# Mutational analysis of a minibinder against a Cytophagales transcriptional regulator

The target was a DNA-binding transcriptional regulator from Cytophagales.

Target sequence: MNRIDRLTAILIQLQGKPRIPMEDFEERFGVSRRTIFRDLKSLMEAGVPIGGDAGEGYFIVDGYHLPPVVFNKEEAAALLLGAKLIEQNADSQIAKNFQEAMYKIKAVLKCHDREFLDTLEQSISVIASPTVTNFGFPDSHIAEIQMALAARKIIQIRYHSNYKDQTTDRKVAPLGLVYYSSRWHLIGYCHLRTDLRDFRTDRIQSLNILSDNYHPEDHPNYLEFLQRMIGGTDANEATIRFSKKVTRFIQDQKYHYGFVEERVEGDVVEMKFITPHYEYLARWLLMFIEEATVVSPPKLQGLVASYSQGLITHHQKYFTS

Starting binder: MPPFRPGLTIEELEEAYREARERYENGEFDDDQYTSEDGYIFTVDLLSDLEQFLFEYDFFFRR

Here is the predicted structure of the unmutated complex.
């Protein structure tokens, strides 16, 4: 093994583990400890930030890890689909950063895999809803908010409320970034209101990251804020047994009602749902008559039973008189 | 369908909508946000989503 090959192998080995003992290099390459020292010194002189010593082992300082990234075409296709979605739903800086990332990913693919992605790119479109996404391209400061979140920095924003037609200046401790209603929202502690507030990021006119830090432990978890929102994350679990014969009719619909997972048990398919509202799910389940059975929870069983009795009572009133 | 707070009936959602809509019309949202006495948080965007959901519910499931 010539020296250039050995230097490359050392660099790859350092990237694969947090800390590599000198003995590991000696054993792998069959060279003297002095030769390994010279190789490590050469890598350091070339700009590789190697720390440690022979006694405690060697490591690359965090932040230099640029390992070869090997994507298969399925992974790259998934990323391309993500890029197409981001073009419609993120600010211009995020969209540009994603395009640069996709260029780098394509550059390391095999020729036929690159051709596959180019064909897909020309054949995939994301069509925005005209009622919500026509406002989705203003600069909304997502990249700056991400930086402030990661660094735990206070931001100063000039914020426009369309509801009040007012512009105000605030200092905000950014606590979370949430996508809902086809818009990005910043959840943060607002020092002007002394409370947690939801800000439309596309209504932030200017944003400055201040030198001041905040401590996350001084604030509620932003997920607790989300749980209080009227349109918050659904936590209502339900388990339904469907006869196997009806499952082909519900494959698309089940995702509308909060499908999570399924398991097949002979001629029955047991499905788990997470739904925002049991009443909505219960009404859908009635369509299947005896082909759907509520396993849990009892509240959903009660709703289905109540609705079933309501149907009987209503129709019998019209037929018995 | 928007993910609305678990455990509320349609009637409860309608009442929450009416309360929040009245406060919205009266100029009582603060920073496009309103917190009810029961602790529900409405934003202008969530109010619109709830309105659309209740409209769709009435259209498909009620007379």
């Amino acid at each position: 093994m010539n020296r250039i090959d050995r230097l490359t192998a050392i660099l790859i080995q350092l990237q694969g583990k947090p800390r590599i003992p000198m003995e590991d290099f000696e054993e792998r390459f069959g060279v003297s400890r002095r030769t390994i020292f010279r190789d490590l010194k050469s890598l350091m002189e070339a700009g590789v930030p190697i720390g440690g010593d022979a006694g405690e082992g060697y490591f690359i300082v965090d932040g230099y890890h640029l390992p070869p990234v090997v994507f298969n075409k399925e992974e790259a296709a998934a990323l391309l689909l993500g890029a197409k979605l981001i073009e419609q739903n993120a600010d211009s800086q995020i969209a540009k950063n994603f395009q640069e990332a996709m260029y780098k990913i394509k550059a390391v693919l095999k020729c036929h895999d690159r051709e596959f992605l180019d064909t897909l790119e020309q054949s995939i479109s994301v069509i925005a809803s005209p009622t919500v996404t026509n406002f989705g391209f203003p600069d909304s400061h997502i990249a700056e908010i991400q930086m402030a979140l990661a660094a735990r920095k206070i931001i100063q924003i000039r914020y426009h409320s369309n509801y009040k037609d007012q512009t105000t200046d605030r200092k905000v401790a950014p606590l979370g970034l949430v996508y809902y209603s086809s818009r990005w929202h910043l959840i943060g502690y607002c020092h002007l209101r002394t409370d947690l507030r939801d800000f439309r990021t596309d209504r932030i006119q200017s944003l400055n990251i201040l030198s001041d830090n905040y401590h996350p432990e001084d604030h509620p978890n932003y997920l607790e804020f989300l749980q209080r929102m009227i349109g918050g994350t659904d936590a209502n679990e339900a388990t339904i047994r469907f006869s196997k014969k009806v499952t082909r009719f519900i494959q698309d619909q089940k995702y509308h009602y909060g499908f999570v997972e399924e398991r097949v048990e002979g001629d029955v398919v047991e499905m788990k749902f997470i739904t925002p509202h049991y009443e909505y799910l219960a009404r859908w389940l009635l369509m299947f008559i005896e082909e759907a059975t509520v396993v849990s929870p009892p509240k959903l069983q009660g709703l289905v039973a109540s609705y079933s009795q309501g149907l009987i009572t209503h129709h019998q009133k019209y037929f018995t008189s | 369908m928007p993910p609305f707070r678990p455990g509320l009936t349609i009637e409860e959602l309608e009442e929450a909508y009416r309360e929040a809509r009245e406060r919205y019309e009266n100029g009582e949202f603060d920073d496009d946000q309103y917190t009810s006495e029961d602790g529900y948080i409405f934003t202008v965007d969530l109010l619109s989503d709830l309105e659309q959901f209740l409209f769709e519910y009435d259209f498909f499931f009620r007379r």

All structures and effects described here were computed, not measured, with each outcome drawn from a comparison of predicted interfaces.

## Step 1: L13K and Y40D

With L13K and Y40D, the design ranked higher than the starting binder and became the incumbent. In helix 1, Leu13 had rested against the target's His277; Lys13 instead formed a salt bridge with Asp234 and hydrogen bonds to the Gly231 and Gly232 backbone. In strand 2, Asp40 retained the contact of Tyr40 with the target's Ile230. Charge pairing plausibly helped, although neither mutation was tested alone.

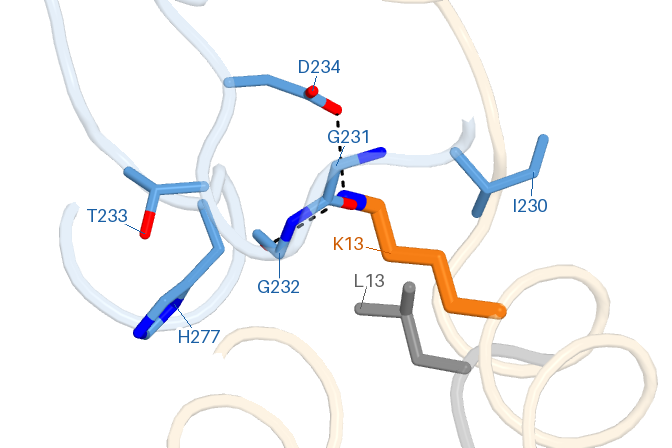
L13K beside target residues Ile230 to Asp234 and His277, with the old side chain gray, the new one orange and the target blue. In every panel, a dashed line is a polar contact in that particular model; the text counts only contacts that most of the models share.

## Step 2: P3I and D30E

P3I with D30E ranked far below the incumbent. Both sites lay in loops, where Pro3 had met the target's Leu226 and Gln227, and Asp30 had paired with Arg193 and Arg197. The variant could not be placed reliably, and since glutamate preserves the charge, the old contacts offered no clear explanation.

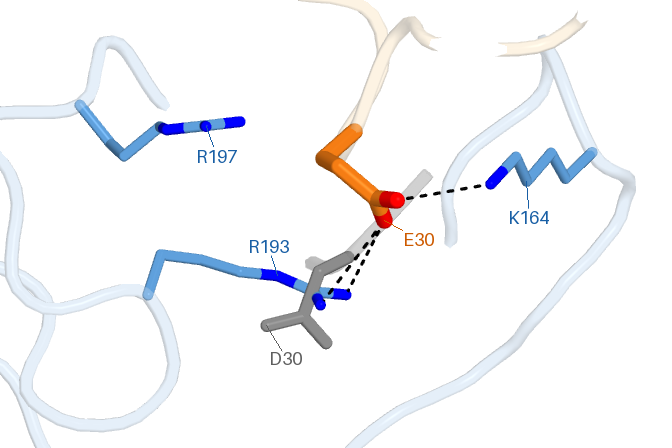
D30E with target residues Lys164, Arg193 and Arg197.

## Step 3: Y24H, F29T and L50V

Combining Y24H, F29T and L50V gave a much poorer predicted binder, with no dependable binding geometry. Tyr24 in helix 1 and the loop residue Phe29 had both leaned on the target's Tyr163, while Leu50 in helix 2 touched Gly232. Each replacement was smaller, suggesting a loss of nonpolar packing.

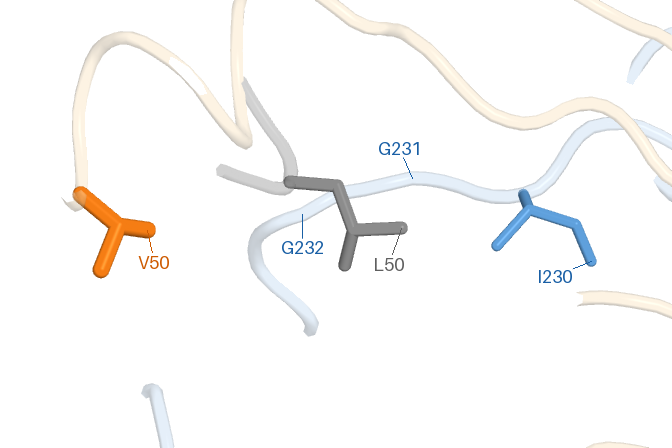
L50V overlaid on the earlier pose, near target residues Ile230 to Gly232.

## Step 4: P3I and Q33E

The pair P3I and Q33E ranked much lower, and its placement was uncertain. In strand 1, Gln33 had hydrogen-bonded to the target backbone at Leu196 and Asp198. Glutamate lacks the amide donor and would bring negative charge near Asp198, a possible penalty that could not be separated from replacing Pro3.

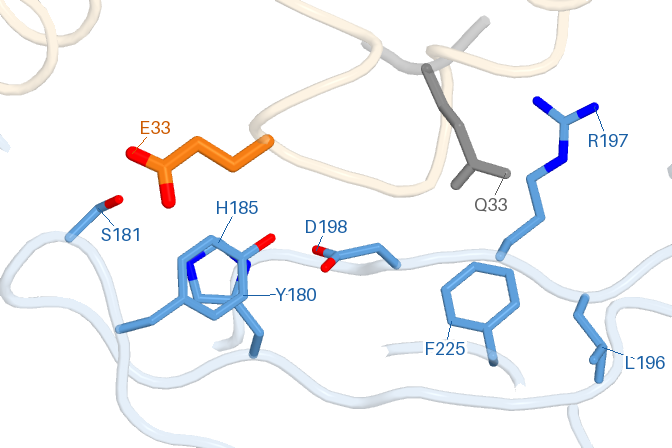
Q33E overlaid on the earlier pose, with target residues including Leu196, Arg197 and Asp198.

## Step 5: D32T and F61W

D32T and F61W lowered the ranking sharply, leaving no credible docked model. The loop residue Asp32 had bonded to the target's Ser161, Arg203 and Tyr163 backbone, a network that short, neutral threonine probably could not sustain. Tryptophan also added bulk in helix 2, where Phe61 had met the target's His277 and Tyr280.

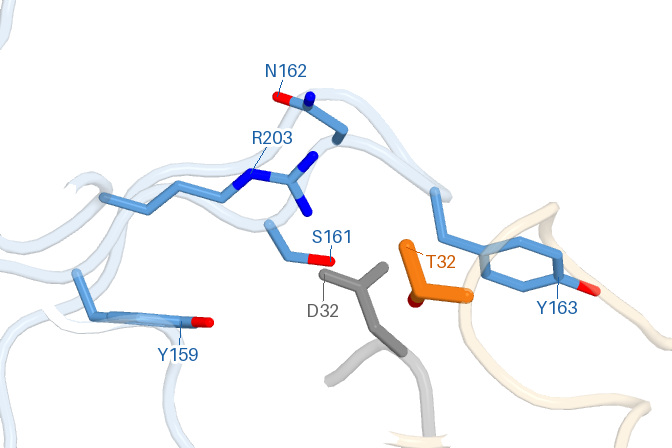
D32T overlaid on the earlier pose, with target residues including Ser161, Tyr163 and Arg203.

## Step 6: F4V, I10Y, Y24W and Q33M

The variant carrying F4V, I10Y, Y24W and Q33M was a far poorer predicted binder, without a reliable pose. The loop residue Phe4 had nestled among the target's Tyr180, Leu226, Met229 and Gly231, a site valine might underfill. Methionine could not reproduce the hydrogen bonds of Gln33, and the other mutations enlarged helix 1 side chains facing the target's Glu279 and Tyr163.

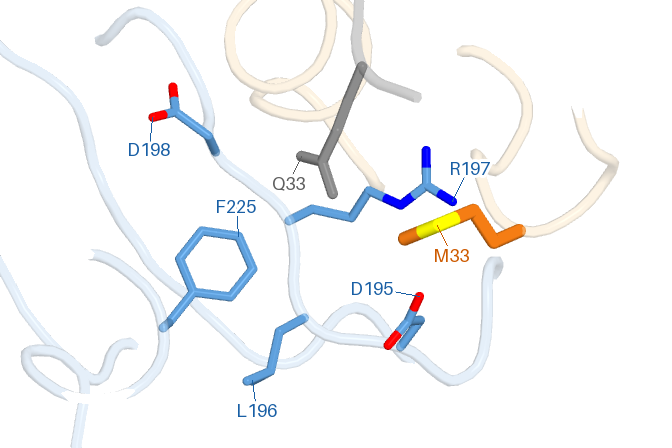
Q33M overlaid on the earlier pose, near target residues Asp195 to Asp198 and Phe225.

## Step 7: R23T, G39E and Y57N

R23T, G39E and Y57N together ranked far lower, and the complex was left unresolved. Arg23 had only grazed the target's Tyr163, but the Gly39 backbone in strand 2 had bonded to Arg228, and Tyr57 in helix 2 had covered His277 and Glu279. Losing glycine's conformational freedom or the aromatic ring may have been costly.

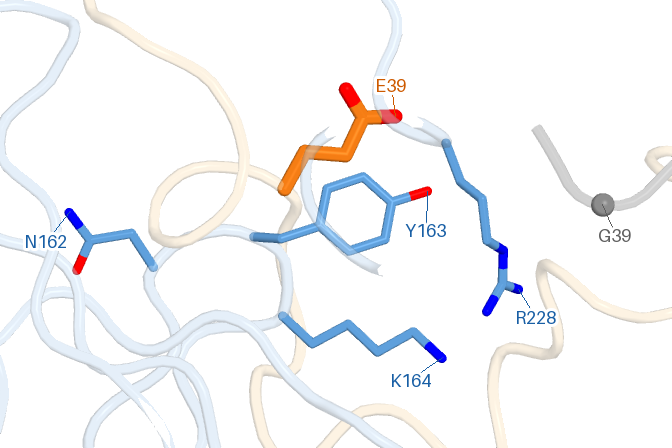
G39E overlaid on the earlier pose, with target residues Asn162 to Lys164 and Arg228.

## Step 8: F29W, D30E and F42L

F29W, D30E and F42L produced a better predicted binder, which replaced the incumbent. Trp29 stayed against the target's Tyr163 and added a hydrogen bond to it through its own backbone. Glu30 kept the salt bridges to Arg193 and Arg197, and Leu42 in strand 2 still touched Ile230. Elsewhere, hydrogen bonds were both gained and lost, so the source of the advantage was unclear. D30E, also present in step 2, was evidently acceptable in this combination.

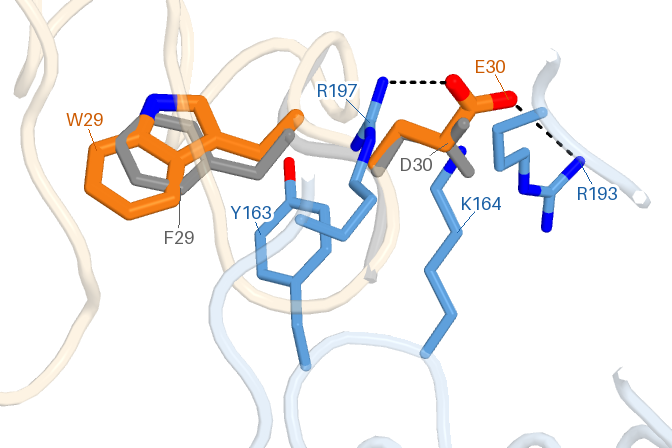
D30E and F29W with target residues Tyr163, Lys164, Arg193 and Arg197.

## Step 9: D31E, G39F, T43Y and D45S

After D31E, G39F, T43Y and D45S, the design ranked much lower and had no trustworthy placement. Asp31 had paired with the target's Arg170, Arg193 and Arg197, Thr43 had bonded to Tyr180, and Asp45 in helix 2 had engaged His185 and Arg200. Serine removed the charge for that last salt bridge, while rings at positions 39 and 43 may have crowded strand 2.

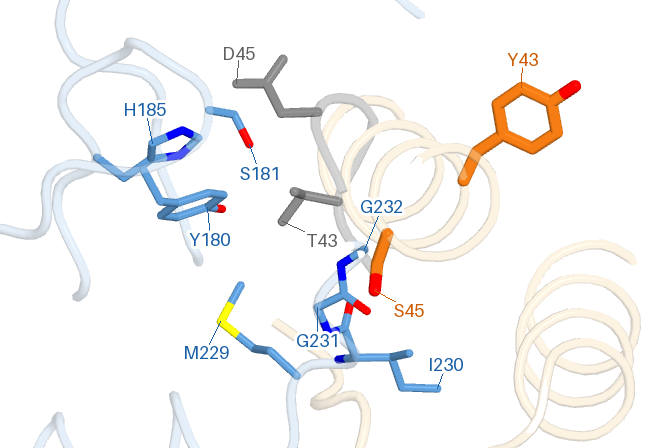
T43Y and D45S overlaid on the earlier pose, with target residues including Tyr180, Ser181 and His185.

## Step 10: P3T, F4H and Y24H

A much poorer predicted binder resulted from P3T, F4H and Y24H, with its position on the target undetermined. Pro3 had by now made only marginal contact. Histidine, being smaller and more polar, was probably a weak substitute for Phe4 in its largely nonpolar site, or for Tyr24 against the target's Tyr163.

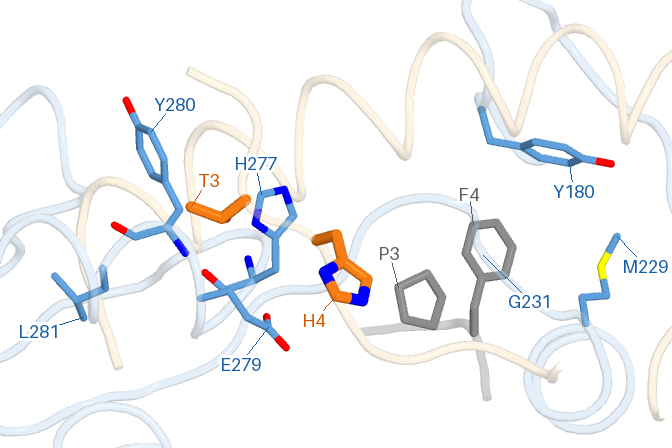
F4H and P3T overlaid on the earlier pose, with target residues including Tyr180, Met229 and Gly231.

## Step 11: P3M, R23F and F61I

P3M, R23F and F61I fell far below the incumbent in rank and yielded no convincing complex. Pro3 and Arg23 had been peripheral, whereas Phe61 had spread across the target's His277, Glu279, Tyr280 and Arg283. Branched isoleucine may have matched that surface less well than a flat ring.

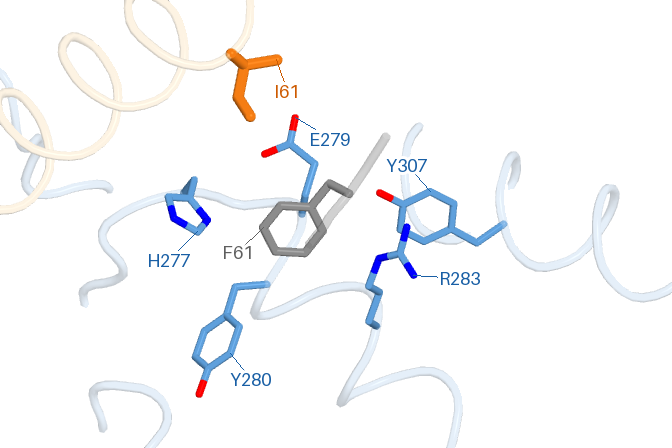
F61I overlaid on the earlier pose, with target residues including His277, Tyr280 and Arg283.

## Step 12: P3I, T35E, S36L and V44E

The set P3I, T35E, S36L and V44E ranked higher and was carried forward. In helix 2, Val44 had lacked a stable target contact, but Glu44 bonded to the target's Asn162 and paired with Arg203. In strand 1, Glu35 turned a glancing contact with Arg228 into a salt bridge, despite the like charge of nearby Asp195. Leu36 newly brushed the target's Ile230, and Ile3 remained peripheral. The added salt bridges were the likeliest benefit, and P3I, seen in steps 2 and 4, proved tolerable here.

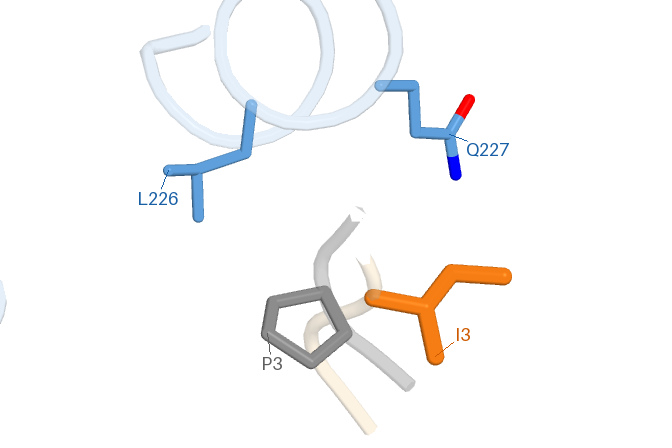
P3I beside target residues Leu226 and Gln227.

## Step 13: P2F, R5Q and E44Y

Introducing P2F, R5Q and E44Y made the design a far poorer predicted binder that could not be docked with confidence. In the N-terminal loop, Pro2 had touched the target's Leu223, while Arg5 met Gln227 and shared a backbone hydrogen bond with Met229. Tyrosine could not preserve the Glu44 salt bridge to Arg203, which may have contributed.

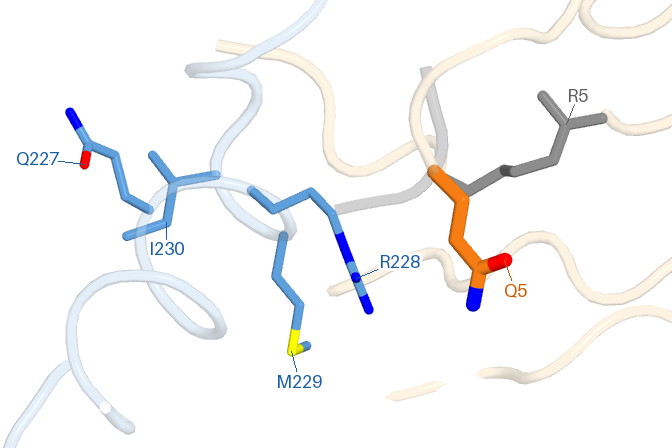
R5Q beside target residues Gln227 to Ile230.

## Step 14: P2K, N26K, I41Q and F61V

P2K, N26K, I41Q and F61V ranked far lower, with no well-defined pose. Ile41 in strand 2 had lain against the target's Phe225, Arg228 and Met229, bonding backbone to backbone with Arg228 and Ile230. Polar glutamine probably suited this site poorly, and valine removed the Phe61 ring. The lysines replaced Pro2 and Asn26, the latter only skimming the target's Tyr163.

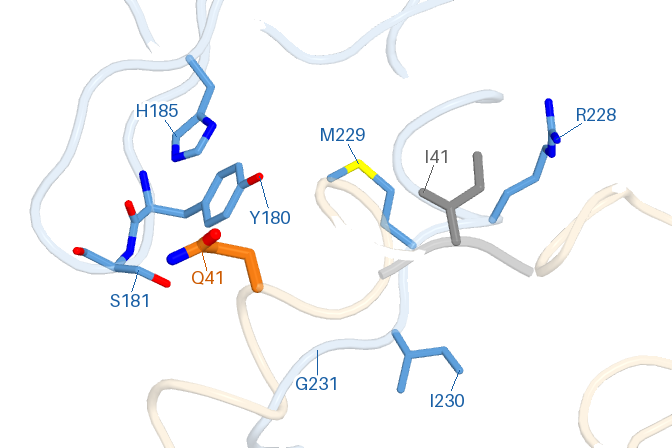
I41Q overlaid on the earlier pose, with target residues including Arg228 to Gly231.

## Step 15: F4Y, D49L, F53Q and Y57H

With F4Y, D49L, F53Q and Y57H, the ranking dropped steeply, and the binder shifted on the target. Tyr4 held none of the contacts of Phe4. In helix 2, Leu49 touched the target's Tyr180 in place of the Asp49 hydrogen bond to Ser181. Phe53 had covered the target's Gly232, Thr233 and His277, but Gln53 merely grazed Ile230, and His57 scarcely reached His277. Diminished aromatic packing plausibly contributed.

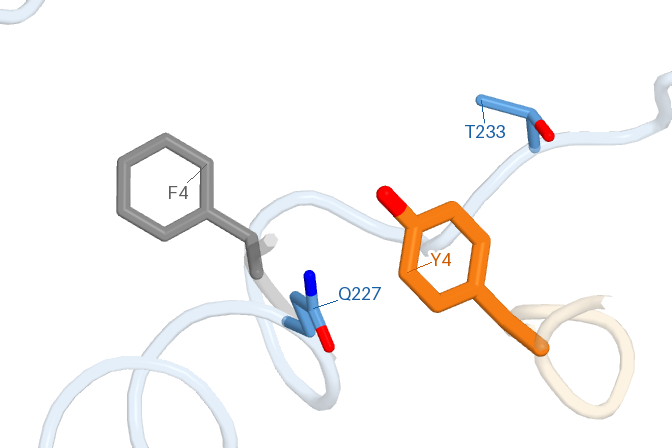
F4Y with the old binder overlaid on the new pose, near target residues Gln227 and Thr233.

## Step 16: K13L and D40R

K13L and D40R gave a much poorer predicted binder. Leu13 forfeited the salt bridge to the target's Asp234 and made only slight contact with Ile230. Arg40 touched Ile230 as Asp40 had, but reversed the charge, and binder Arg5 lost its backbone bond to Met229. The result agreed with a role for Lys13, though position 40 had changed alongside it, as in step 1.

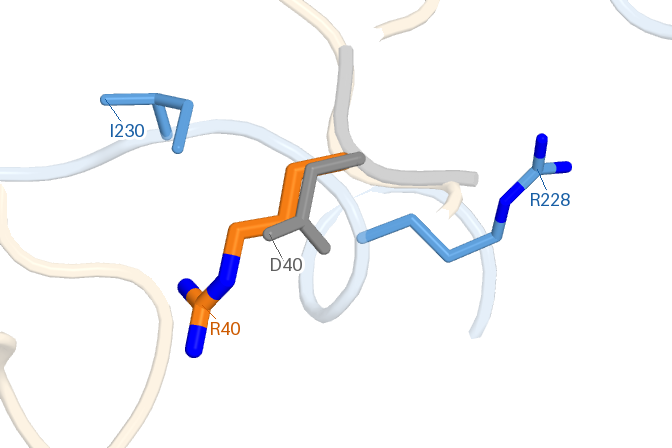
D40R beside target residues Arg228 and Ile230.

## Step 17: D32L and I41M

D32L plus I41M ranked far beneath the incumbent, and no reliable arrangement emerged. Leucine could supply neither the side-chain hydrogen bonds of Asp32 to the target's Ser161 to Tyr163 segment nor its salt bridge to Arg203. Methionine remained nonpolar but lacked the strand-favoring branching of Ile41. Either could have been responsible.

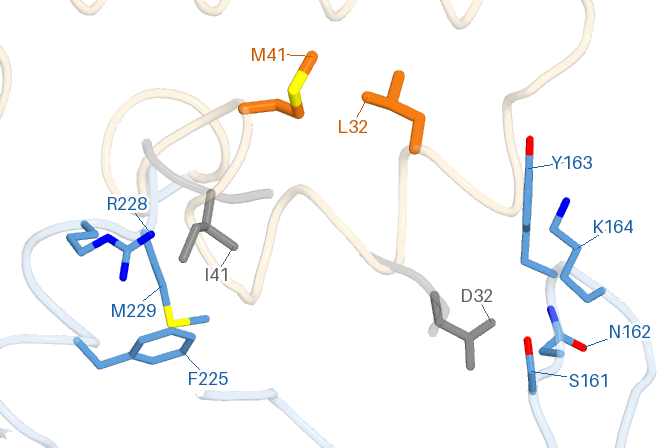
I41M and D32L overlaid on the earlier pose, with target residues including Ser161, Tyr163, Phe225 and Met229.

## The final design

The best design was that of step 12, which also retained the mutations of steps 1 and 8. It ranked far above the starting binder, with a confidently predicted interface.

Final binder: MPIFRPGLTIEEKEEAYREARERYENGEWEDDQYELEDGDILTEDLLSDLEQFLFEYDFFFRR

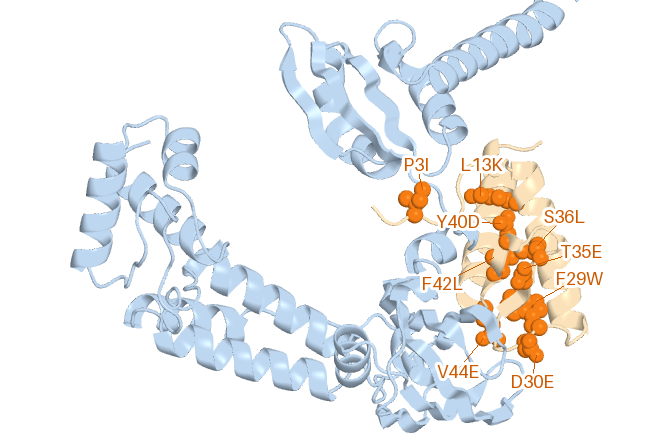
The final complex, with the target pale blue, the binder pale orange and side chains differing from the start as orange spheres.

## What the target wants from a binder

Because mutations came in groups, preferences at individual positions remained inferences. The predictions favored acidic binder residues facing the target's arginines: positions 30 and 31 at Arg193 and Arg197, 32 and 44 at Arg203, 35 at Arg228, and 45 at Arg200. Lysine at 13 complemented the target's Asp234, while binder Gln33, Thr43 and Asp49 supplied hydrogen bonds.

They also favored nonpolar packing: binder Phe4 near the target's Leu226 and Met229, Ile41 along the Arg228 to Ile230 segment, aromatic residues at 24 and 29 against Tyr163, and rings at 53, 57 and 61 around His277. Disfavored designs included those that neutralized the binder's Asp32, Glu44 or Asp45, shrank these aromatic side chains, or replaced Phe4, Gln33, Gly39 or Ile41. The better predicted binders preserved this core, and their clearest additions were complementary charges around it.